# Side-chain recognition between a minibinder and a phage connector protein

The target is the phage gp6-like head-tail connector protein from Veillonella.

Target sequence: MGKKTLEVLNDKLFAQLDRLEAVDLKDSDALVAEINRTQATVNISRMVVDNAALILRAHMARENAFGSNYEMPDVLQIESGKKE

Starting binder sequence: DDDDFDPNSPDRLIERAFLVGVIQMLIVIAKKIVAMSSKYAPEAKEIIEELEEIRAGIKSPKVQDSFSKTIPKYFALLLKLAKDIAKDKKASD

Backbone model:
């Protein structure tokens, strides 16, 4: 992965803060537009953060579930057979 | 089940950092509303006070989870105020 996803996210958030700070106090239509842009940025960021958190939880669950002995390939999943 | 939950786990720290950023963006928007309109400033100031209380407690996973669910409400409130300011400006033109 080239540039880190969270670093890119942080840059986008600060860029949006700068845009909000730059809104001219006489230009209420610009504020409306920037609020909508901020919400869109937050929605995308939420998805990125949720995905990162899910990956971390999955990684932690694998370490807890398998402990020191997990080396088996997926084809040797003996007990579970969870196919649904 | 029994709490594998840790308020400082890596996934919680990422969530907290994101939510602090969102709080700051909402506060900046509300401060713009305060500066743009004396008519709508009192409501925007109340939103700022709520957001500052949330920021003060944001280390708590319960506060994080509660705020996460209310983010759309804050955007909707602030958007309505900004649209009301825009309507008032058009009426005076």
């Amino acid at each position: 992965m080239g540039k880190k996803t969270l670093e890119v996210l942080n840059d986008k958030l600060f860029a949006q803060l700068d845009r909000l700070e730059a809104v001219d106090l006489k230009d209420s239509d610009a504020l409306v537009a920037e609020i909508n842009r901020t919400q869109a940025t937050v929605n995308i960021s939420r998805m990125v953060v949720d995905n990162a958190a899910l990956i971390l939880r999955a990684h932690m669950a694998r370490e807890n579930a398998f402990g020191s002995n997990y080396e088996m390939p997926d084809v040797l999943q003996i007990e579970s057979g969870k196919k649904e | 089940d029994d709490d594998d939950f840790d308020p400082n786990s890596p996934d919680r720290l990422i969530e907290r950092a994101f939510l602090v950023g969102v709080i700051q963006m909402l506060i900046v928007i509300a401060k713009k509303i305060v500066a743009m309109s004396s008519k709508y400033a009192p409501e925007a100031k109340e939103i700022i006070e709520e957001l500052e209380e949330i920021r003060a407690g944001i280390k708590s996973p319960k506060v994080q989870d509660s705020f996460s669910k209310t983010i759309p409400k804050y955007f909707a409130l602030l958007l309505k105020l900004a649209k009301d300011i825009a309507k008032d400006k058009k009426a005076s033109d």

All structures and binding effects described here come from computational prediction rather than measurement.

## Hydrophobic contacts on helices 1 and 3

The first step makes the binder mutations V22→L/P72→K. V22, on helix 1, rests against target V42, while P72, on helix 3, only grazes target Q39. The pair leaves the design a weaker binder in the prediction, so the starting sequence stays. L22 still meets target V42 and K72 finds no lasting partner, while several hydrophobic contacts shift elsewhere. The larger leucine may displace the helix, but its effect cannot be separated from the lysine's.

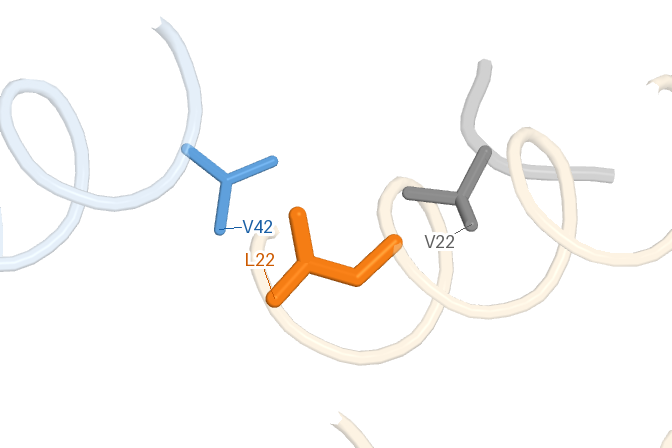
Binder V22→L beside target V42, with the old side chain in gray, the new one in orange and target residues in blue. Throughout, dashed lines are the polar contacts of just the one model drawn; the text goes by what most predictions agree on, which may be fewer bonds.

The next step, I29→V, shortens a helix 1 side chain lying against target L20, I35 and T38. Following this mutation, the target is expected to be bound about as well as before, and it is not kept. V29 gives up target T38 but holds L20 and I35, which suggests that a smaller β-branched residue covers the essential surface.

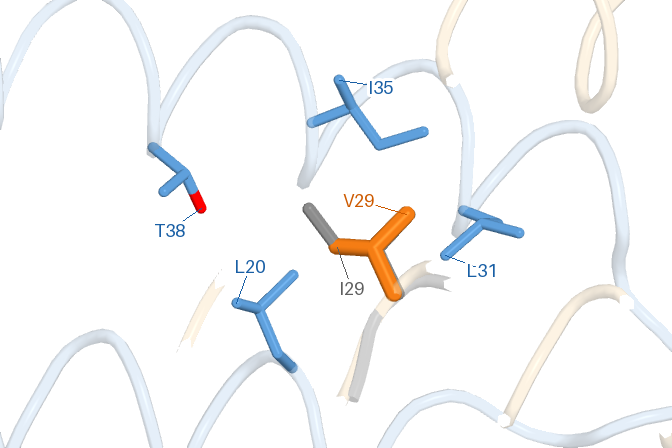
Binder I29→V with target L20, L31, I35 and T38.

I33→E/A82→G alters two binder residues near target L31: I33 on helix 1 brushes it, and A82 on helix 3 sits against it. Predicted binding is greatly weakened relative to the best design so far, and both mutations are dropped. The variant cannot be placed reliably on the target, so its contacts are unknown. A charge beside a leucine could be costly, as could a helix-loosening glycine.

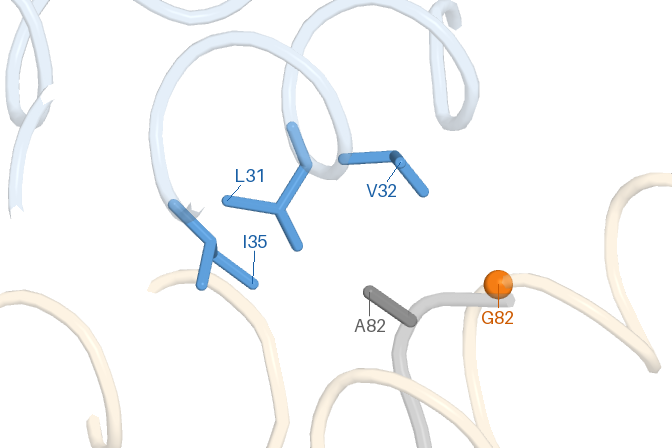
Binder A82→G, laid onto the earlier design's pose, with target L31, V32 and I35.

A82→L enlarges the same alanine, which touches only target L31. This leaves the design a far weaker binder by prediction, and alanine stays. L82 reaches target L31, V32 and I35, but binder M36 loses target L31 and binder K83 loses target V32. The leucine probably crowds a closely fitted patch, gaining contacts at its neighbours' expense.

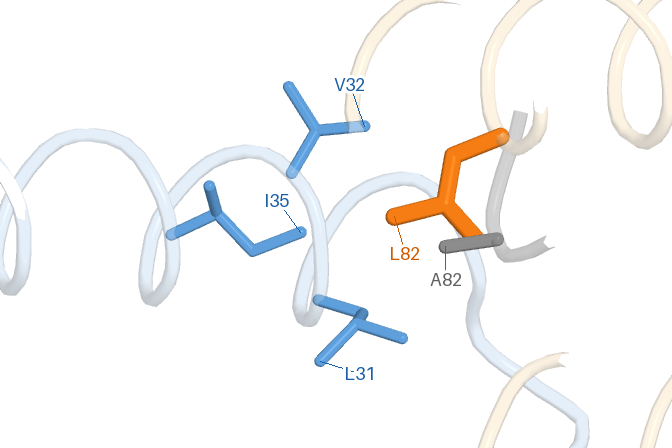
Binder A82→L with target L31, V32 and I35.

## Helix 1 and the surface around target L20

F18→Y/K32→W changes two helix 1 residues. F18 lies across target V42, S45, R46 and V49. K32 hydrogen-bonds to the backbone of target E21 and V23 and leans on E21 and L31. After these mutations, the target is predicted to be bound far worse than by the best design so far, and neither is retained. Y18 now bonds to the backbone of target V42. W32 trades the lysine's contacts for a backbone bond to target L20 and packing against L25, which binder A35 no longer reaches. The rigid indole may fit poorly where the target helix turns into a loop, although the tyrosine could also be responsible.

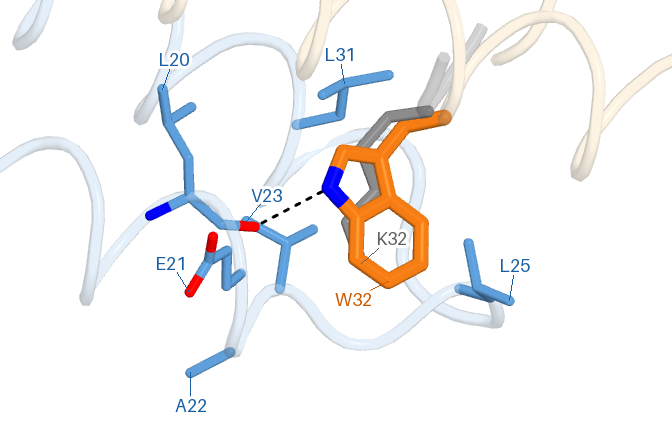
Binder K32→W with target L20, E21, A22, V23, L25 and L31.

I29→L/K32→I replaces that backbone-binding lysine together with the isoleucine facing target L20, I35 and T38. Computed binding is weakened, and the pair is set aside. L29 keeps the same partners, whereas I32 touches only target L31, since its hydrocarbon side chain cannot donate hydrogen bonds. Either the lost bonds or the altered shape at position 29 could account for the decline.

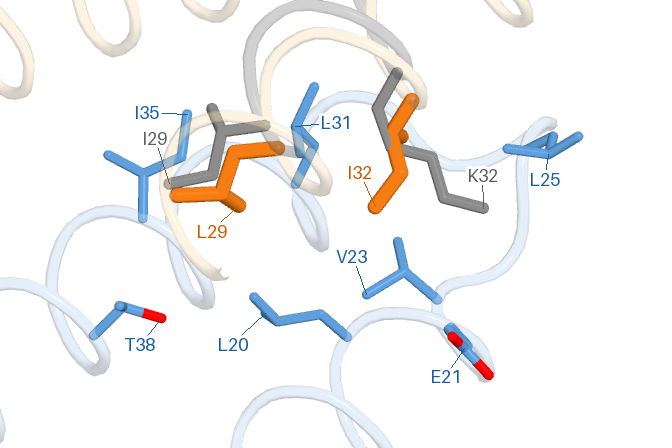
Binder I29→L/K32→I with target L20, E21, V23, L25, L31, I35 and T38.

I29→F/L78→R puts a ring in the same isoleucine's site and a charge at binder L78, a helix 3 residue that skims target I35. The mutations leave a much weaker predicted binder and are discarded. No dependable bound arrangement emerges. The ring may be too large, or the arginine unwelcome beside a hydrophobic patch.

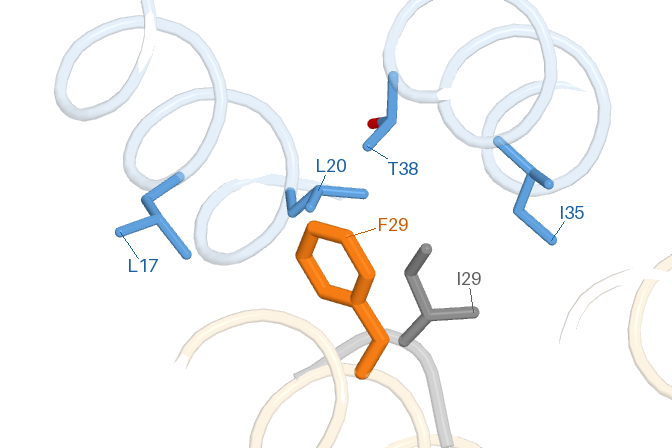
Binder I29→F, laid onto the earlier design's pose, with target L17, L20, I35 and T38.

V28→A trims a helix 1 residue touching target L17, L20 and E21. With alanine there, the target is expected to be bound about as well as by the best design so far, which remains the starting sequence. A28 retains only target L20, and binder Q24 loses target L17. The full bulk of valine appears dispensable.

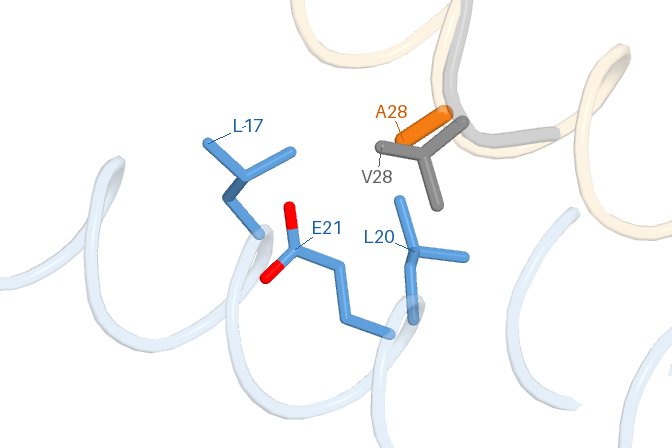
Binder V28→A with target L17, L20 and E21.

## Both helices near the target loop

L79→T/K83→H changes two helix 3 residues that contact target V32, with L79 also meeting target I35. Modelled binding is essentially unchanged, and the pair is not carried forward. T79 only brushes target I35 and N36, and H83 scarcely reaches V32, so this packing seems to contribute little.

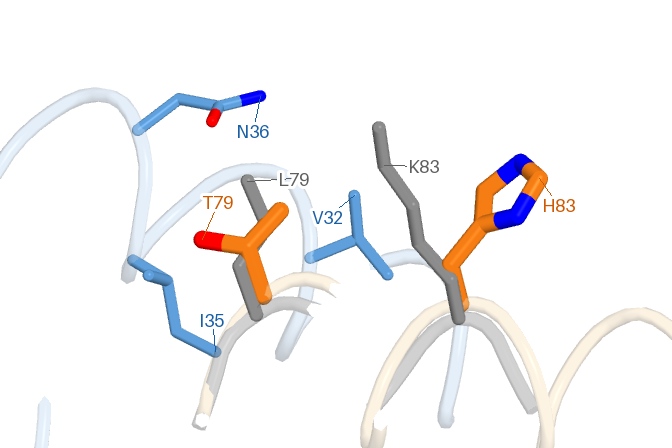
Binder L79→T/K83→H with target V32, I35 and N36.

V28→T/K89→R replaces the valine against target L17, L20 and E21, and a helix 3 lysine bonded to the backbone of target K26. The pair leaves the design a stronger predicted binder, and it becomes the best design so far. T28, similar in shape to valine, keeps the same partners. R89 bonds to the backbone of both target L25 and K26 and rests on S28. Its guanidinium group plausibly holds the loop more fully than a single amine can, but neither mutation is tested alone.

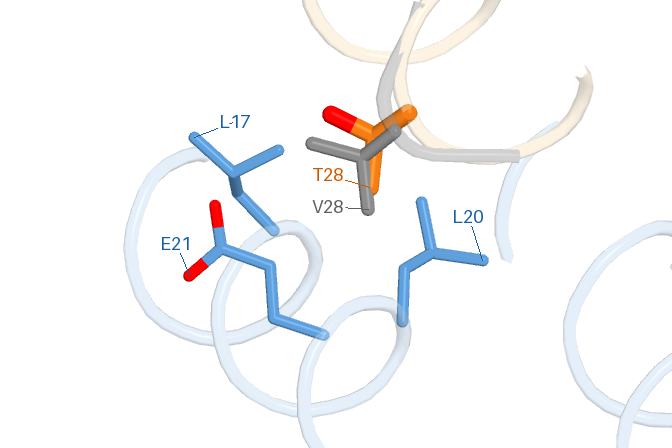
Binder V28→T with target L17, L20 and E21.

On this new background, I29→L is made by itself, at a point where the isoleucine touches target L20 and I35. Following the mutation, the target is predicted to be bound worse, so isoleucine stays. L29 adds target T38, and binder M25 gains target Q16 and L17, so the contacts do not explain the loss. Since valine is tolerated, the site may prefer β-branching.

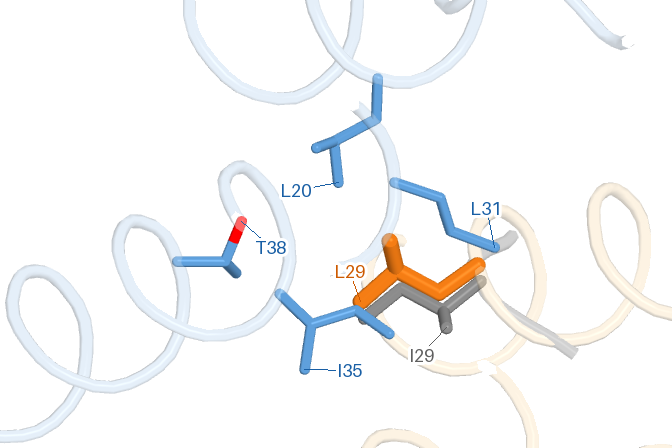
Binder I29→L with target L20, L31, I35 and T38.

L79→K introduces a charge where the binder's leucine meets target V32 and I35. Predicted binding is about level with the best design so far, and the mutation is not adopted. K79 keeps target I35 and hydrogen-bonds to N36 and Q39. The position appears to straddle hydrophobic and polar surface and to accept either chemistry.

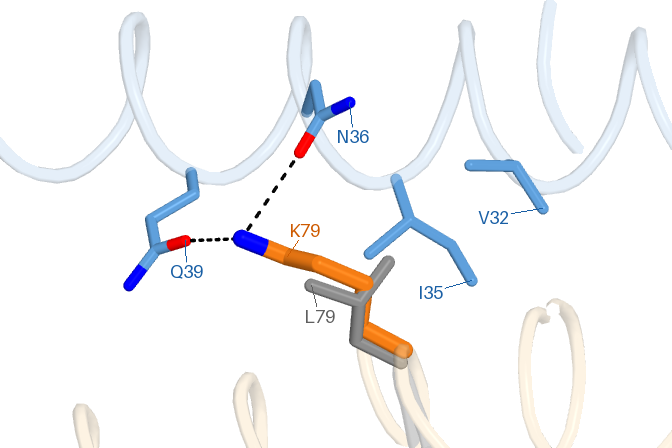
Binder L79→K with target V32, I35, N36 and Q39.

K32→Q removes the charge from the binder lysine that bonds to the backbone of target E21 and V23 and lies against L31. The result is an equally good binder in the prediction, and lysine is retained. Q32 bonds to the backbone of target L20 and E21 and still touches L31. A flexible hydrogen-bond donor seems sufficient, charged or not.

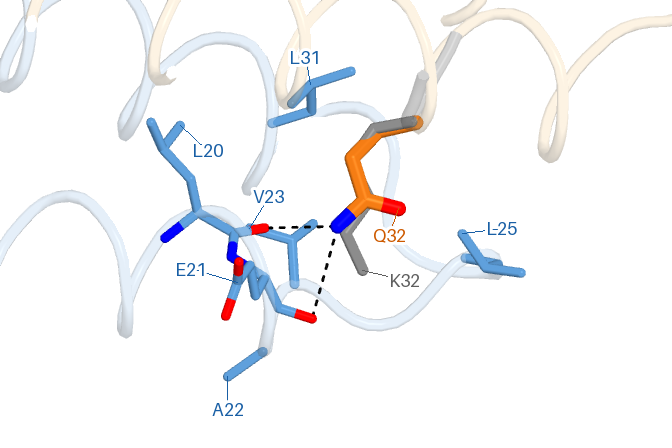
Binder K32→Q with target L20, E21, A22, V23, L25 and L31.

## Along the target helices

S68→T adds a methyl group to a helix 3 serine that hydrogen-bonds to target R46. Afterwards, the target is expected to be bound about equally well, and serine stays. T68 makes only marginal contact with R46, suggesting that the bond is not a major support.

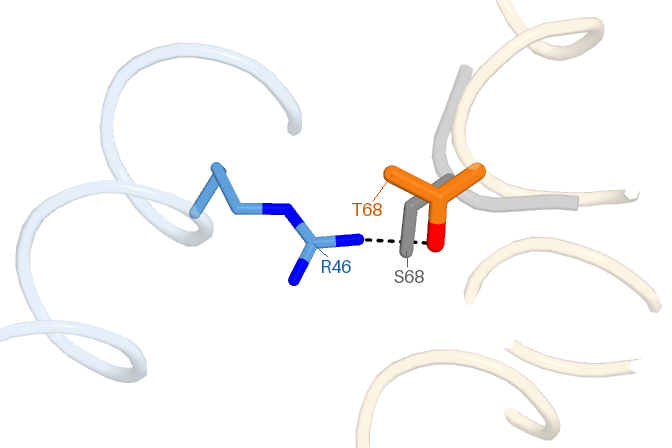
Binder S68→T with target R46.

G21→T places a side chain at a helix 1 position with no persistent target contact. Computed binding improves relative to the best design so far, and the mutation is carried forward. T21 settles against target L13, and binder M25 gains target Q16. Threonine probably fills space left empty by glycine, and it may also steady the helix.

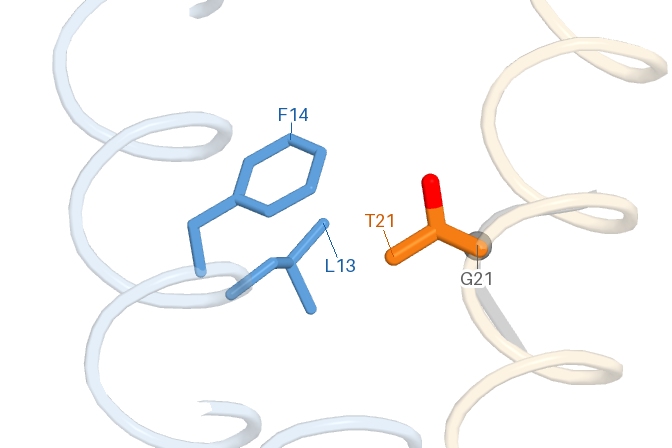
Binder G21→T with target L13 and F14.

E15→Q/L79→N introduces two amides. Binder E15, on helix 1, touches target A53 and lies near the like-charged D50, while binder L79 contacts target V32, I35 and N36. The pair leaves predicted binding about as strong as before and is not kept. Q15 retains target A53, N79 keeps only I35, and binder S68 loses its bond to target R46. Relief of the charge repulsion may be minor, or offset by these losses.

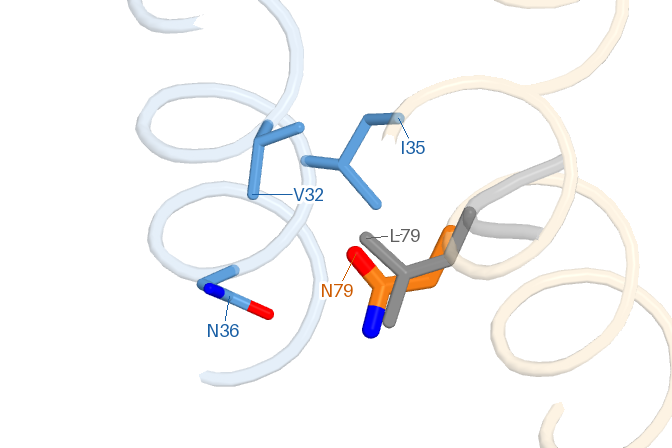
Binder L79→N with target V32, I35 and N36.

## The interface as a whole

The best design overall carries G21→T/V28→T/K89→R. It is predicted to bind better than the starting design, with a confidently modelled interface.

Final binder sequence: DDDDFDPNSPDRLIERAFLVTVIQMLITIAKKIVAMSSKYAPEAKEIIEELEEIRAGIKSPKVQDSFSKTIPKYFALLLKLAKDIAKDRKASD

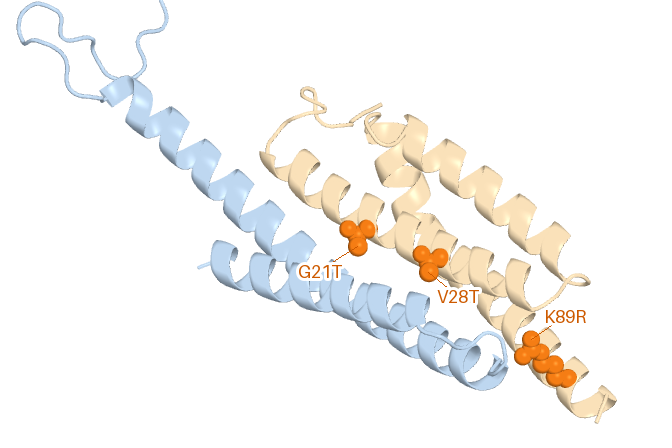
The whole final complex, with the target in pale blue, the binder in pale orange and the side chains that differ from the start as orange spheres.

The predictions favor a closely fitted hydrophobic face flanked by hydrogen bonds to the target's loop. Binder F18, M25 and F75 make broad contacts with the target helices, though none is tested alone. Binder position 29 suits isoleucine or valine against target L20 and I35, position 82 suits alanine against target L31, and position 21 does better with threonine than glycine beside target L13.

Near the loop, the favored designs offer flexible donors to the target backbone: lysine or glutamine at binder position 32, and arginine at 89, whose gain is seen only together with threonine at 28. Binder positions 15, 28, 68, 79 and 83 tolerate the replacements tried.

The clearest thing to avoid is leucine at binder position 29 or 82, where predicted binding falls even as the side chain gains contacts. Aromatic residues at 29 or 32, glycine at 82 and charges at 33 or 78 also warrant caution, although that evidence comes only from paired mutations.